Side-chain substitutions in a nanobody against a Paenibacillus F5/8 type C domain

The target is an F5/8 type C domain-containing protein from a Paenibacillus species, possibly just one domain of that protein. The binder is a 118-residue nanobody. Every structure and every effect on binding described here is computed, not measured.

Target: MNQYRTLKYKTSTNPGSNETVNMPSIETAAWNNMRGKVVSNQTGTLNLQQSDDGTTWDTLTTVSISASTPVKFNEPCCAAYFRVQYVNGAIAATVFRLSIYADPYS

Starting nanobody: EVQLQESGGGLVQAGGSLRLSCAASGSLFRFLFTGWYRQAPGKQREVVAVINIGGIPDYVDSVKGRFTISRDNAKNTVYLQMNSLKPEDTAVYYCNVKFRANPDRQEWGKGTLVTVSS

The predicted pose of the binder on its target:
Amino acid sequence: MNQYRTLKYKTSTNPGSNETVNMPSIETAAWNNMRGKVVSNQTGTLNLQQSDDGTTWDTLTTVSISASTPVKFNEPCCAAYFRVQYVNGAIAATVFRLSIYADPYS
Amino acid sequence: EVQLQESGGGLVQAGGSLRLSCAASGSLFRFLFTGWYRQAPGKQREVVAVINIGGIPDYVDSVKGRFTISRDNAKNTVYLQMNSLKPEDTAVYYCNVKFRANPDRQEWGKGTLVTVSS
């Protein structure tokens, strides 16, 4: 099967002070893992979440975000749905970039 | 149910230093963020400094270079070292946490008064 690494979501919308942002849900069917990159000019935390039903979400990995330091992730798909939850600190970001790619099975 | 106990406030002359402590009744790993806010008379409560679960700090511009937030995971305590204090820093300082299990939930300490005289 010829599948490619596929962009599933990208945003540059800045999170506000104390804002929790749930990115759109991504179906994991046919995908091996989700990988991506986050850059923010303020501190934050990145929760990599998966769900069997699209409504009850489990945080499987939490990543701490430093100001202006790119962070990458690579999360194996373990449930039917994947999403990123970004929890911004008390200081609103003015630079924010996030992208999520899905990798096919080999 | 987390309890937060602030200490270290007091009266200090401009240019002086104070160290605030916030002791939590449980593990700091329960929190995505721990921080210090302050409220001066007649003003809205404002953020001063925060530190995330990975130990990475952030500061408002008015305190950068003067204030340092840190955490001691073994003692479940967060500190705010305040140097080069100015009369504008006079306020009640509050400890705050943002829960890992529900990031929209917060808890606040009762506050500690810092007065900076000229």

Numbering runs sequentially along each chain, with no antibody scheme. The site combines the target's strand residues G44, T45, S64, I65 and V87 with its loop residues N18, T43, S66 and N88 through I91. Each design is compared with the parent, meaning the best design so far.

1. In CDR3, R100 only grazes the target's T62. Is binding tighter or looser after R100P? Much looser, by prediction. The variant finds no convincing pose. So small a contact hardly explains that, but proline restricts the backbone and may distort the loop.

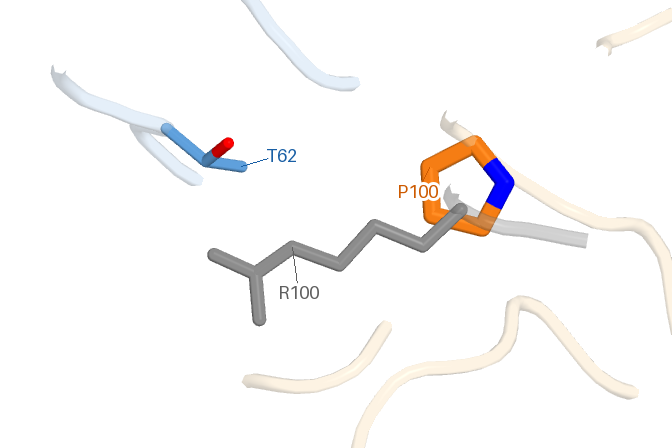
R100P laid onto the parent's pose near the target's T62, with the old side chain gray, the new one orange and target residues blue. Each close-up shows one of several predicted models, with close polar atoms joined by dashes; the text follows the consensus of the predictions, so the two can differ.

2. G54 in CDR2 makes a backbone hydrogen bond to the target's S64. Does G54Y outperform the parent? No, it is predicted to bind far worse, and its placement becomes uncertain. Glycine allows close approach and unusual backbone angles, and a tyrosine may permit neither.

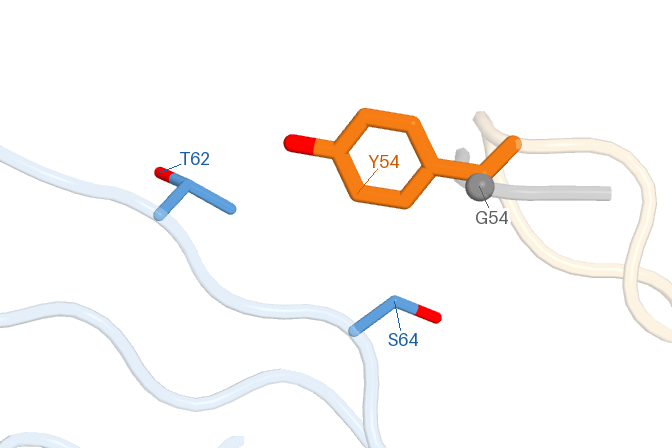
G54Y with the target's T62 and S64.

3. V50 in CDR2 brushes the target's T43 and A90. Which binds more strongly, V50L or the parent? Neither; the predictions look equivalent. Leucine packs against the target's G89 and A90. Other contacts shuffle, with the binder's D58 trading a hydrogen bond to the T43 backbone for one to A90, so gains and losses may cancel. The parent stays.

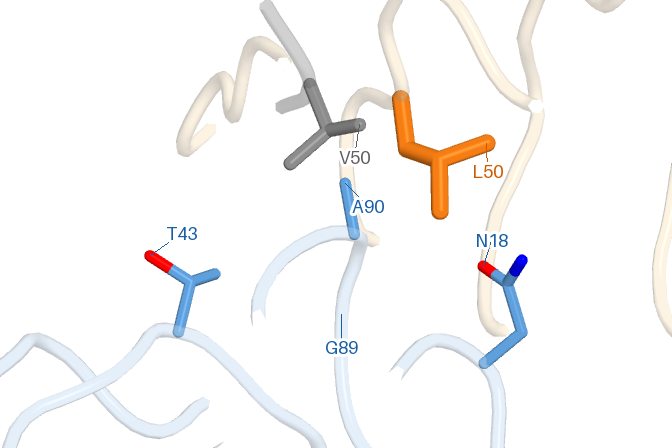
V50L with the target's N18, T43, G89 and A90.

4. I56 in CDR2 rests against the target's S64 and S66. Does binding get worse or better with I56A? Better, the prediction says. Alanine keeps the contact with S66 and gives up S64. A bulky hydrocarbon may be a poor partner for these small polar serines, and trimming it may let the loop settle. I56A becomes the parent.

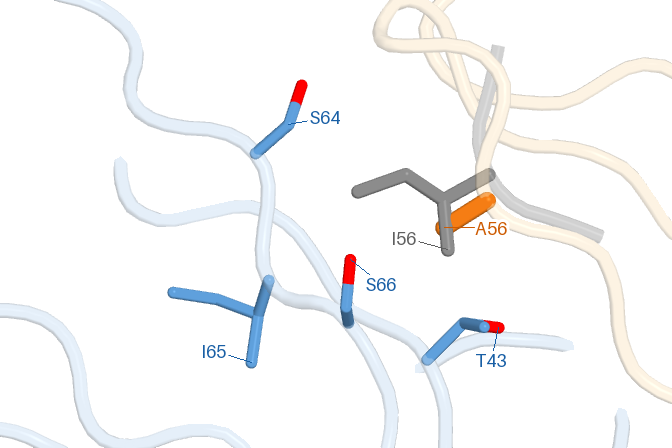
I56A with the target's T43, S64, I65 and S66.

5. K98 in CDR3 hydrogen-bonds to the backbone of the target's N18 and lies against V87. Does K98Y raise, lower or preserve binding? It sharply lowers predicted binding, leaving no reliable pose. A slender, flexible lysine can thread its amino group to a backbone carbonyl, a reach that a rigid ring probably cannot copy.

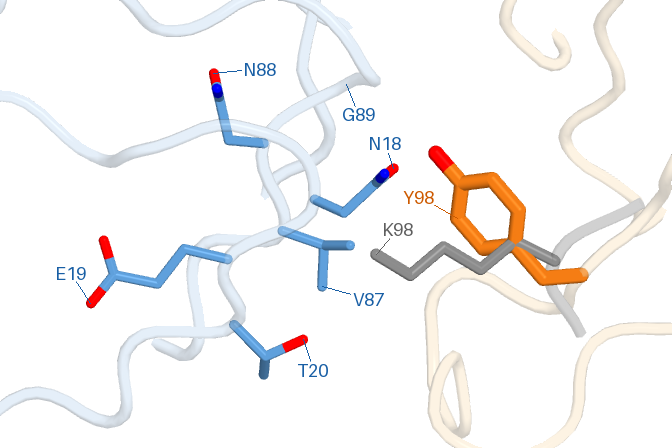
K98Y laid onto the parent's pose, with the target's N18, E19, T20, V87, N88 and G89.

6. Y59 in CDR2 has only a glancing contact with the target's I91. Which word fits the binding of Y59N, stronger or weaker? Neither; it is computed to be about equal. Asparagine skims I91 just as lightly, which suggests the ring contributes little. The substitution is not kept.

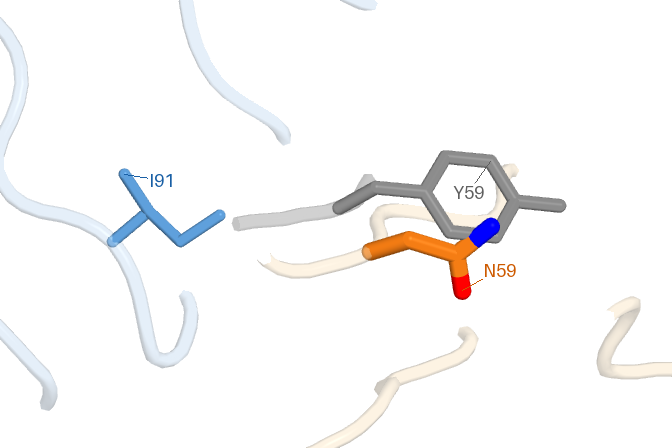
Y59N with the target's I91.

7. L32 in CDR1 packs against the target's T45 and V87. Tighter or looser after L32I? Neither, really, in the model. Isoleucine touches the same residues, and their methyl groups seem content with either isomer. Leucine stays.

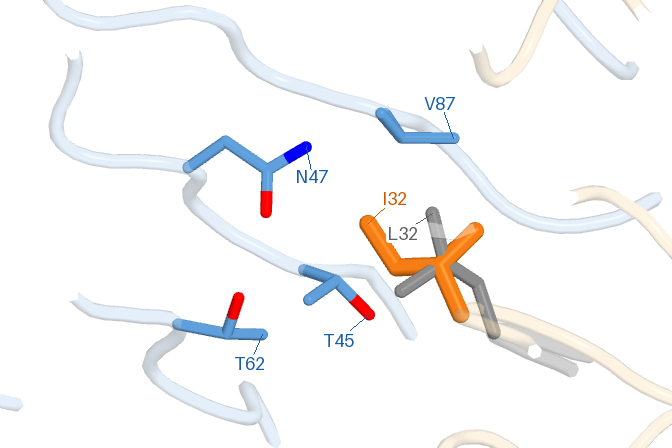
L32I with the target's T45, N47, T62 and V87.

8. Return to G54 and its backbone hydrogen bond to the target's S64. Does G54E outperform the parent? No, its predicted binding falls far short, with no dependable pose. Since an acid fares as badly as an aromatic ring, the likely trouble is the loss of glycine's compactness or flexibility.

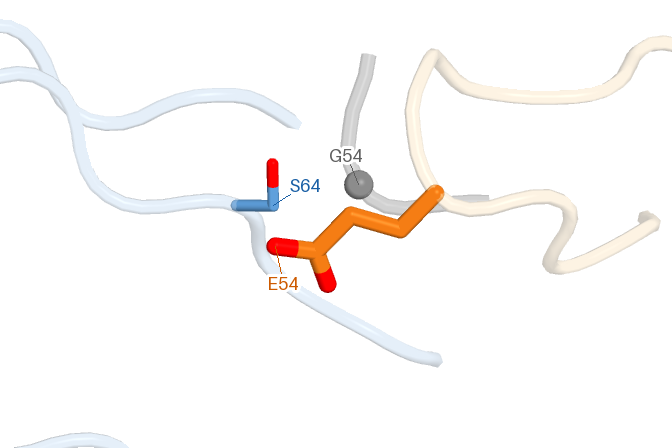
G54E with the target's S64.

9. F33 in CDR1 lies across the target's T43, G44, T45, V87, N88 and G89. Rank F33Y against the parent: which binds more strongly? The variant is predicted to be stronger. Tyrosine keeps this packing except at T43, and adds hydrogen bonds to the backbone of the target's T45, V87 and G89. The binder's R100 also settles against T62. The hydroxyl probably satisfies backbone groups that phenylalanine can only cover. The parent now carries F33Y+I56A.

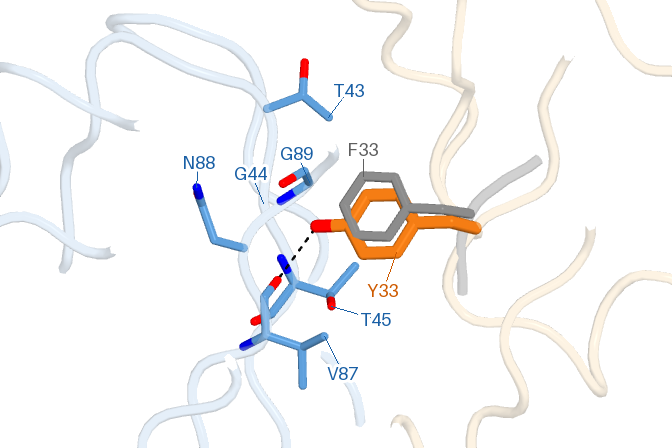
F33Y with the target's T43, G44, T45, V87, N88 and G89.

10. Y33 now both packs and hydrogen-bonds between the target's G44–T45 and V87–G89 stretches. Does binding get worse or better with Y33V? Much worse, according to the prediction, which cannot place the variant with confidence. Valine is presumably too short to fill the space, and it has no hydroxyl to offer.

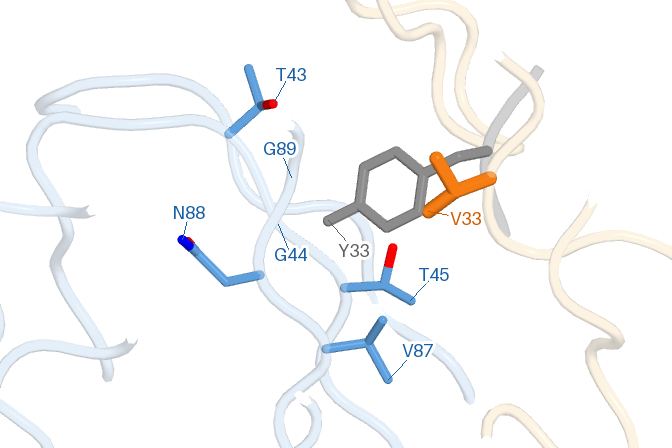
Y33V with the target's T43, G44, T45, V87, N88 and G89.

11. L32 still sits on the target's T45 and V87. Does L32R raise, lower or preserve binding? It lowers modelled binding greatly, and no clear pose emerges. With isoleucine tolerated, the natural reading is that this small, largely nonpolar patch rejects a long, charged side chain.

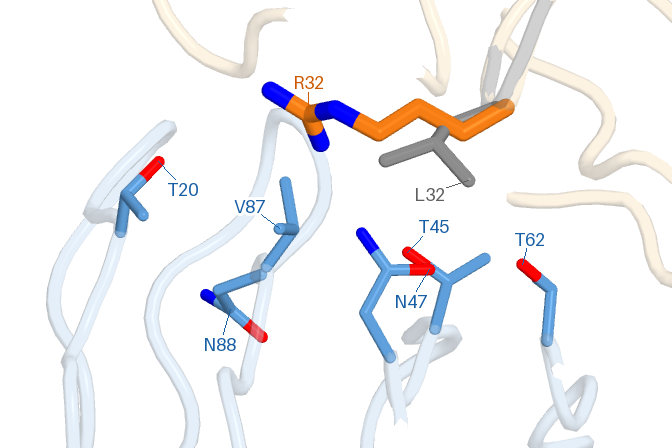
L32R laid onto the parent's pose, with the target's T20, T45, N47, T62, V87 and N88.

12. The backbone of P57 in CDR2 hydrogen-bonds to the target's T43. Is P57T stronger or weaker? Weaker, as computed. Threonine only brushes T43, the hydrogen bond goes, and the binder's R100 loses its packing on T62. Proline's rigidity may hold the backbone in position for that bond.

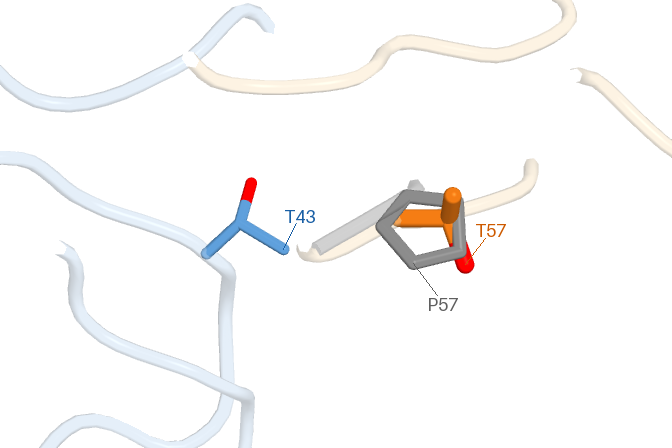
P57T with the target's T43.

13. Consider Y33 again, with its ring packing and its bonds to the backbone of the target's T45, V87 and G89. Tighter or looser after Y33M? Far looser, the model says. Methionine makes only faint contact with the target's T43, T45 and G89. Hydrophobic length is apparently no replacement for a flat ring with a polar tip.

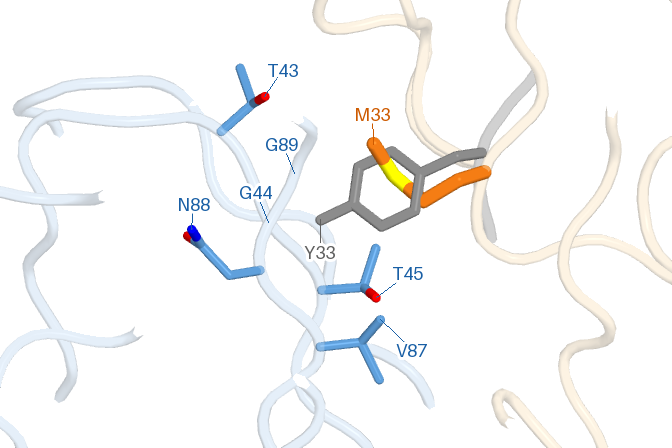
Y33M with the target's T43, G44, T45, V87, N88 and G89.

14. N52 in CDR2 packs against the target's T43 and T45 and hydrogen-bonds to the backbone of G44 and I65. Does N52D outperform the parent? No, it is predicted to underperform badly, without a trustworthy pose. Aspartate has nearly the same shape, but its side chain cannot donate a hydrogen bond, and it would probably press a negative charge against backbone carbonyls.

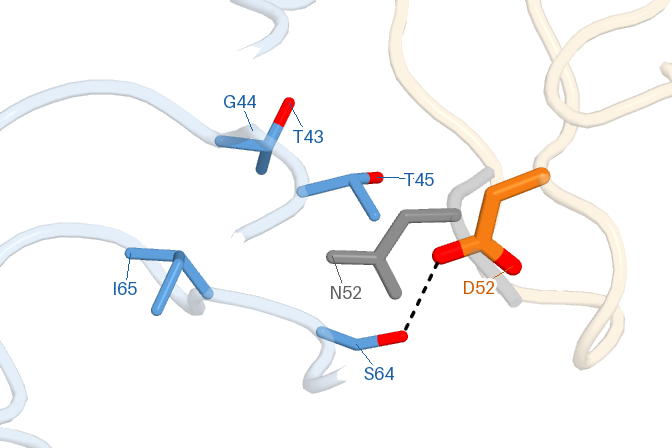
N52D with the target's T43, G44, T45, S64 and I65.

15. A56 touches the target's S66. Which binds more strongly, A56I or the parent? The parent, by prediction. The restored isoleucine packs against the target's T43 and S66, but the binder's N52 loses its hydrogen bond to the I65 backbone. As in design 4, the smaller residue does better, perhaps because bulk here displaces a neighbor.

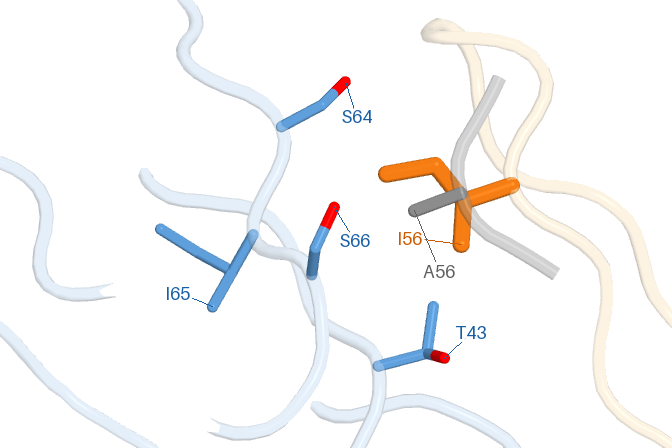
A56I with the target's T43, S64, I65 and S66.

16. In the present parent, V50 packs against the target's A90. Does binding get worse or better with V50Y? Better, on the computed evidence. Tyrosine spreads across the target's T43, G89, A90 and I91 and hydrogen-bonds to the T43 backbone. Nearby, the binder's Y33 gains a hydrogen bond to T45, N52 takes over from G54 in bonding to S64, and D58 reaches Q42. Leucine makes no difference in an earlier parent, so the gain plausibly comes from spanning both loops with a polar tip. V50Y joins the parent.

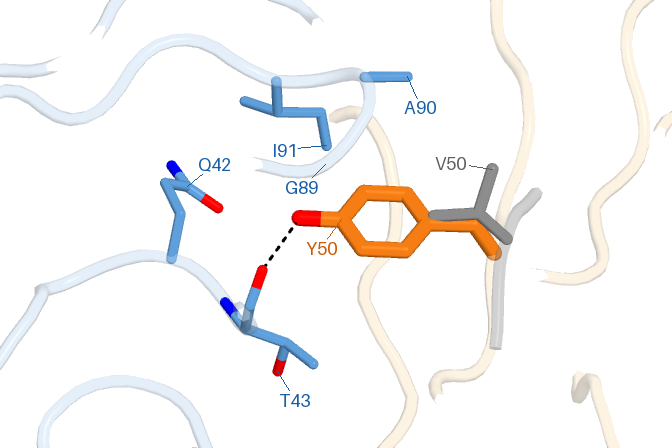
V50Y with the target's Q42, T43, G89, A90 and I91.

17. I53 in CDR2 just skims the target's T45 and T62. Does I53R raise, lower or preserve binding? It preserves predicted binding. Arginine lightly touches the target's T62 and S64, while the hydrogen bond to S64 passes from the binder's N52 back to G54. This side chain probably faces enough solvent to tolerate a charge. The parent is unchanged.

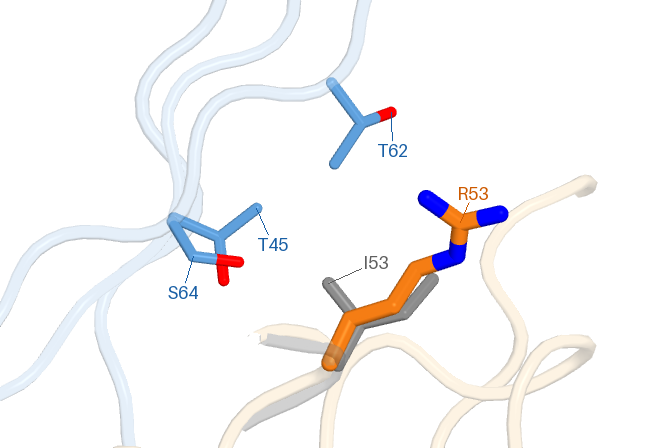
I53R with the target's T45, T62 and S64.

18. D58 in CDR2 fits against the target's Q42, T43 and I91 and hydrogen-bonds to the T43 backbone. Is D58Y stronger or weaker? Much weaker in the prediction, with no settled pose. A short carboxylate suits a backbone NH, whereas tyrosine likely forfeits that bond and crowds the loops.

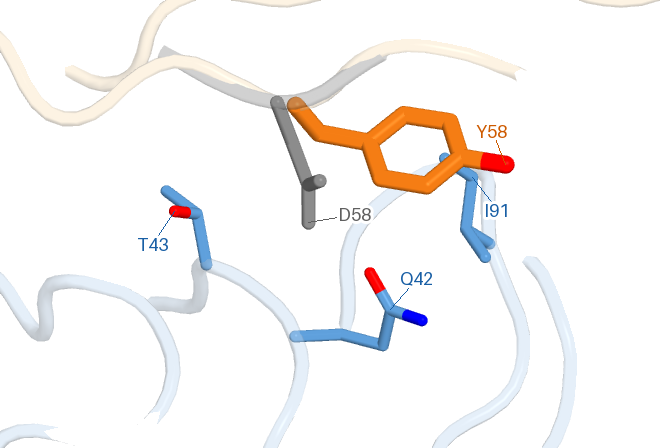
D58Y laid onto the parent's pose, with the target's Q42, T43 and I91.

19. P103 in CDR3 rests on the target's V87. Tighter or looser after P103F? Neither, as far as the model can tell. Phenylalanine also rests on V87, while the binder's Y33 and N52 lose their packing on T45. The larger ring seems to buy nothing, and proline stays.

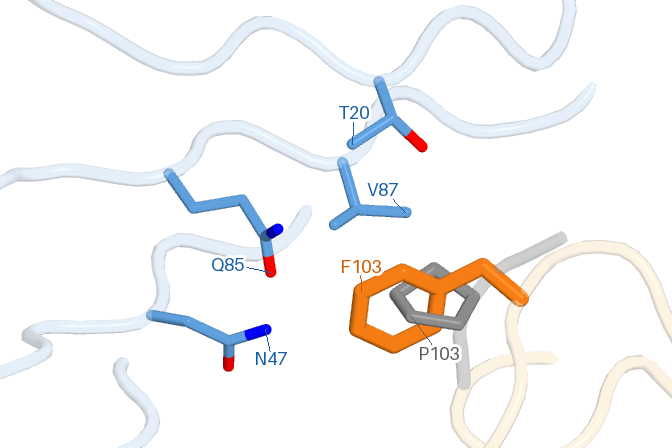
P103F with the target's T20, N47, Q85 and V87.

The best design overall is design 16, F33Y+V50Y+I56A. It has a confidently modelled interface and is predicted to bind far better than the starting nanobody.

Final nanobody: EVQLQESGGGLVQAGGSLRLSCAASGSLFRFLYTGWYRQAPGKQREVVAYINIGGAPDYVDSVKGRFTISRDNAKNTVYLQMNSLKPEDTAVYYCNVKFRANPDRQEWGKGTLVTVSS

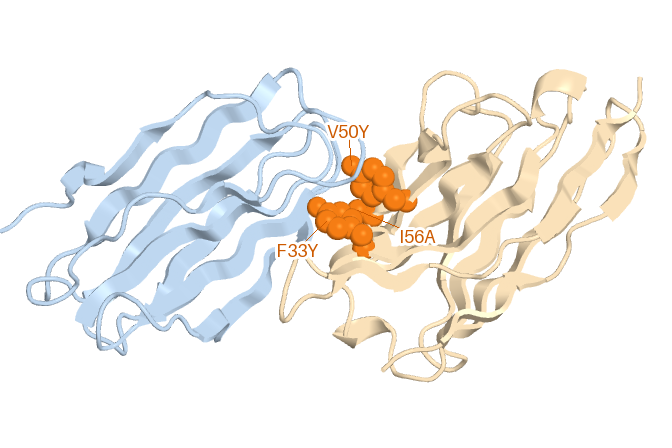
The final complex, with the target pale blue, the binder pale orange and the side chains that differ from the start as orange spheres.

What, then, does this target want? The predictions favor a binder that covers its small side chains while hydrogen-bonding to its exposed backbone. Tyrosine does both at binder position 33, between the target's G44–T45 and V87–G89, and at position 50, between T43 and G89–I91. Around these rings, the favored residues are a neutral amide at 52 for the target's G44 and I65, aspartate at 58 for T43, lysine at 98 for N18, and leucine or isoleucine at 32 for T45 and V87. CDR2 does best with glycine at 54, a small residue at 56 and proline at 57.

The predictions argue against aliphatic replacements at 33, arginine at 32, aspartate at 52, large side chains at 54 or 56, tyrosine at 58 or 98, and proline at 100. Positions 53, 59 and 103 each accept the one substitution tried, with no predicted gain.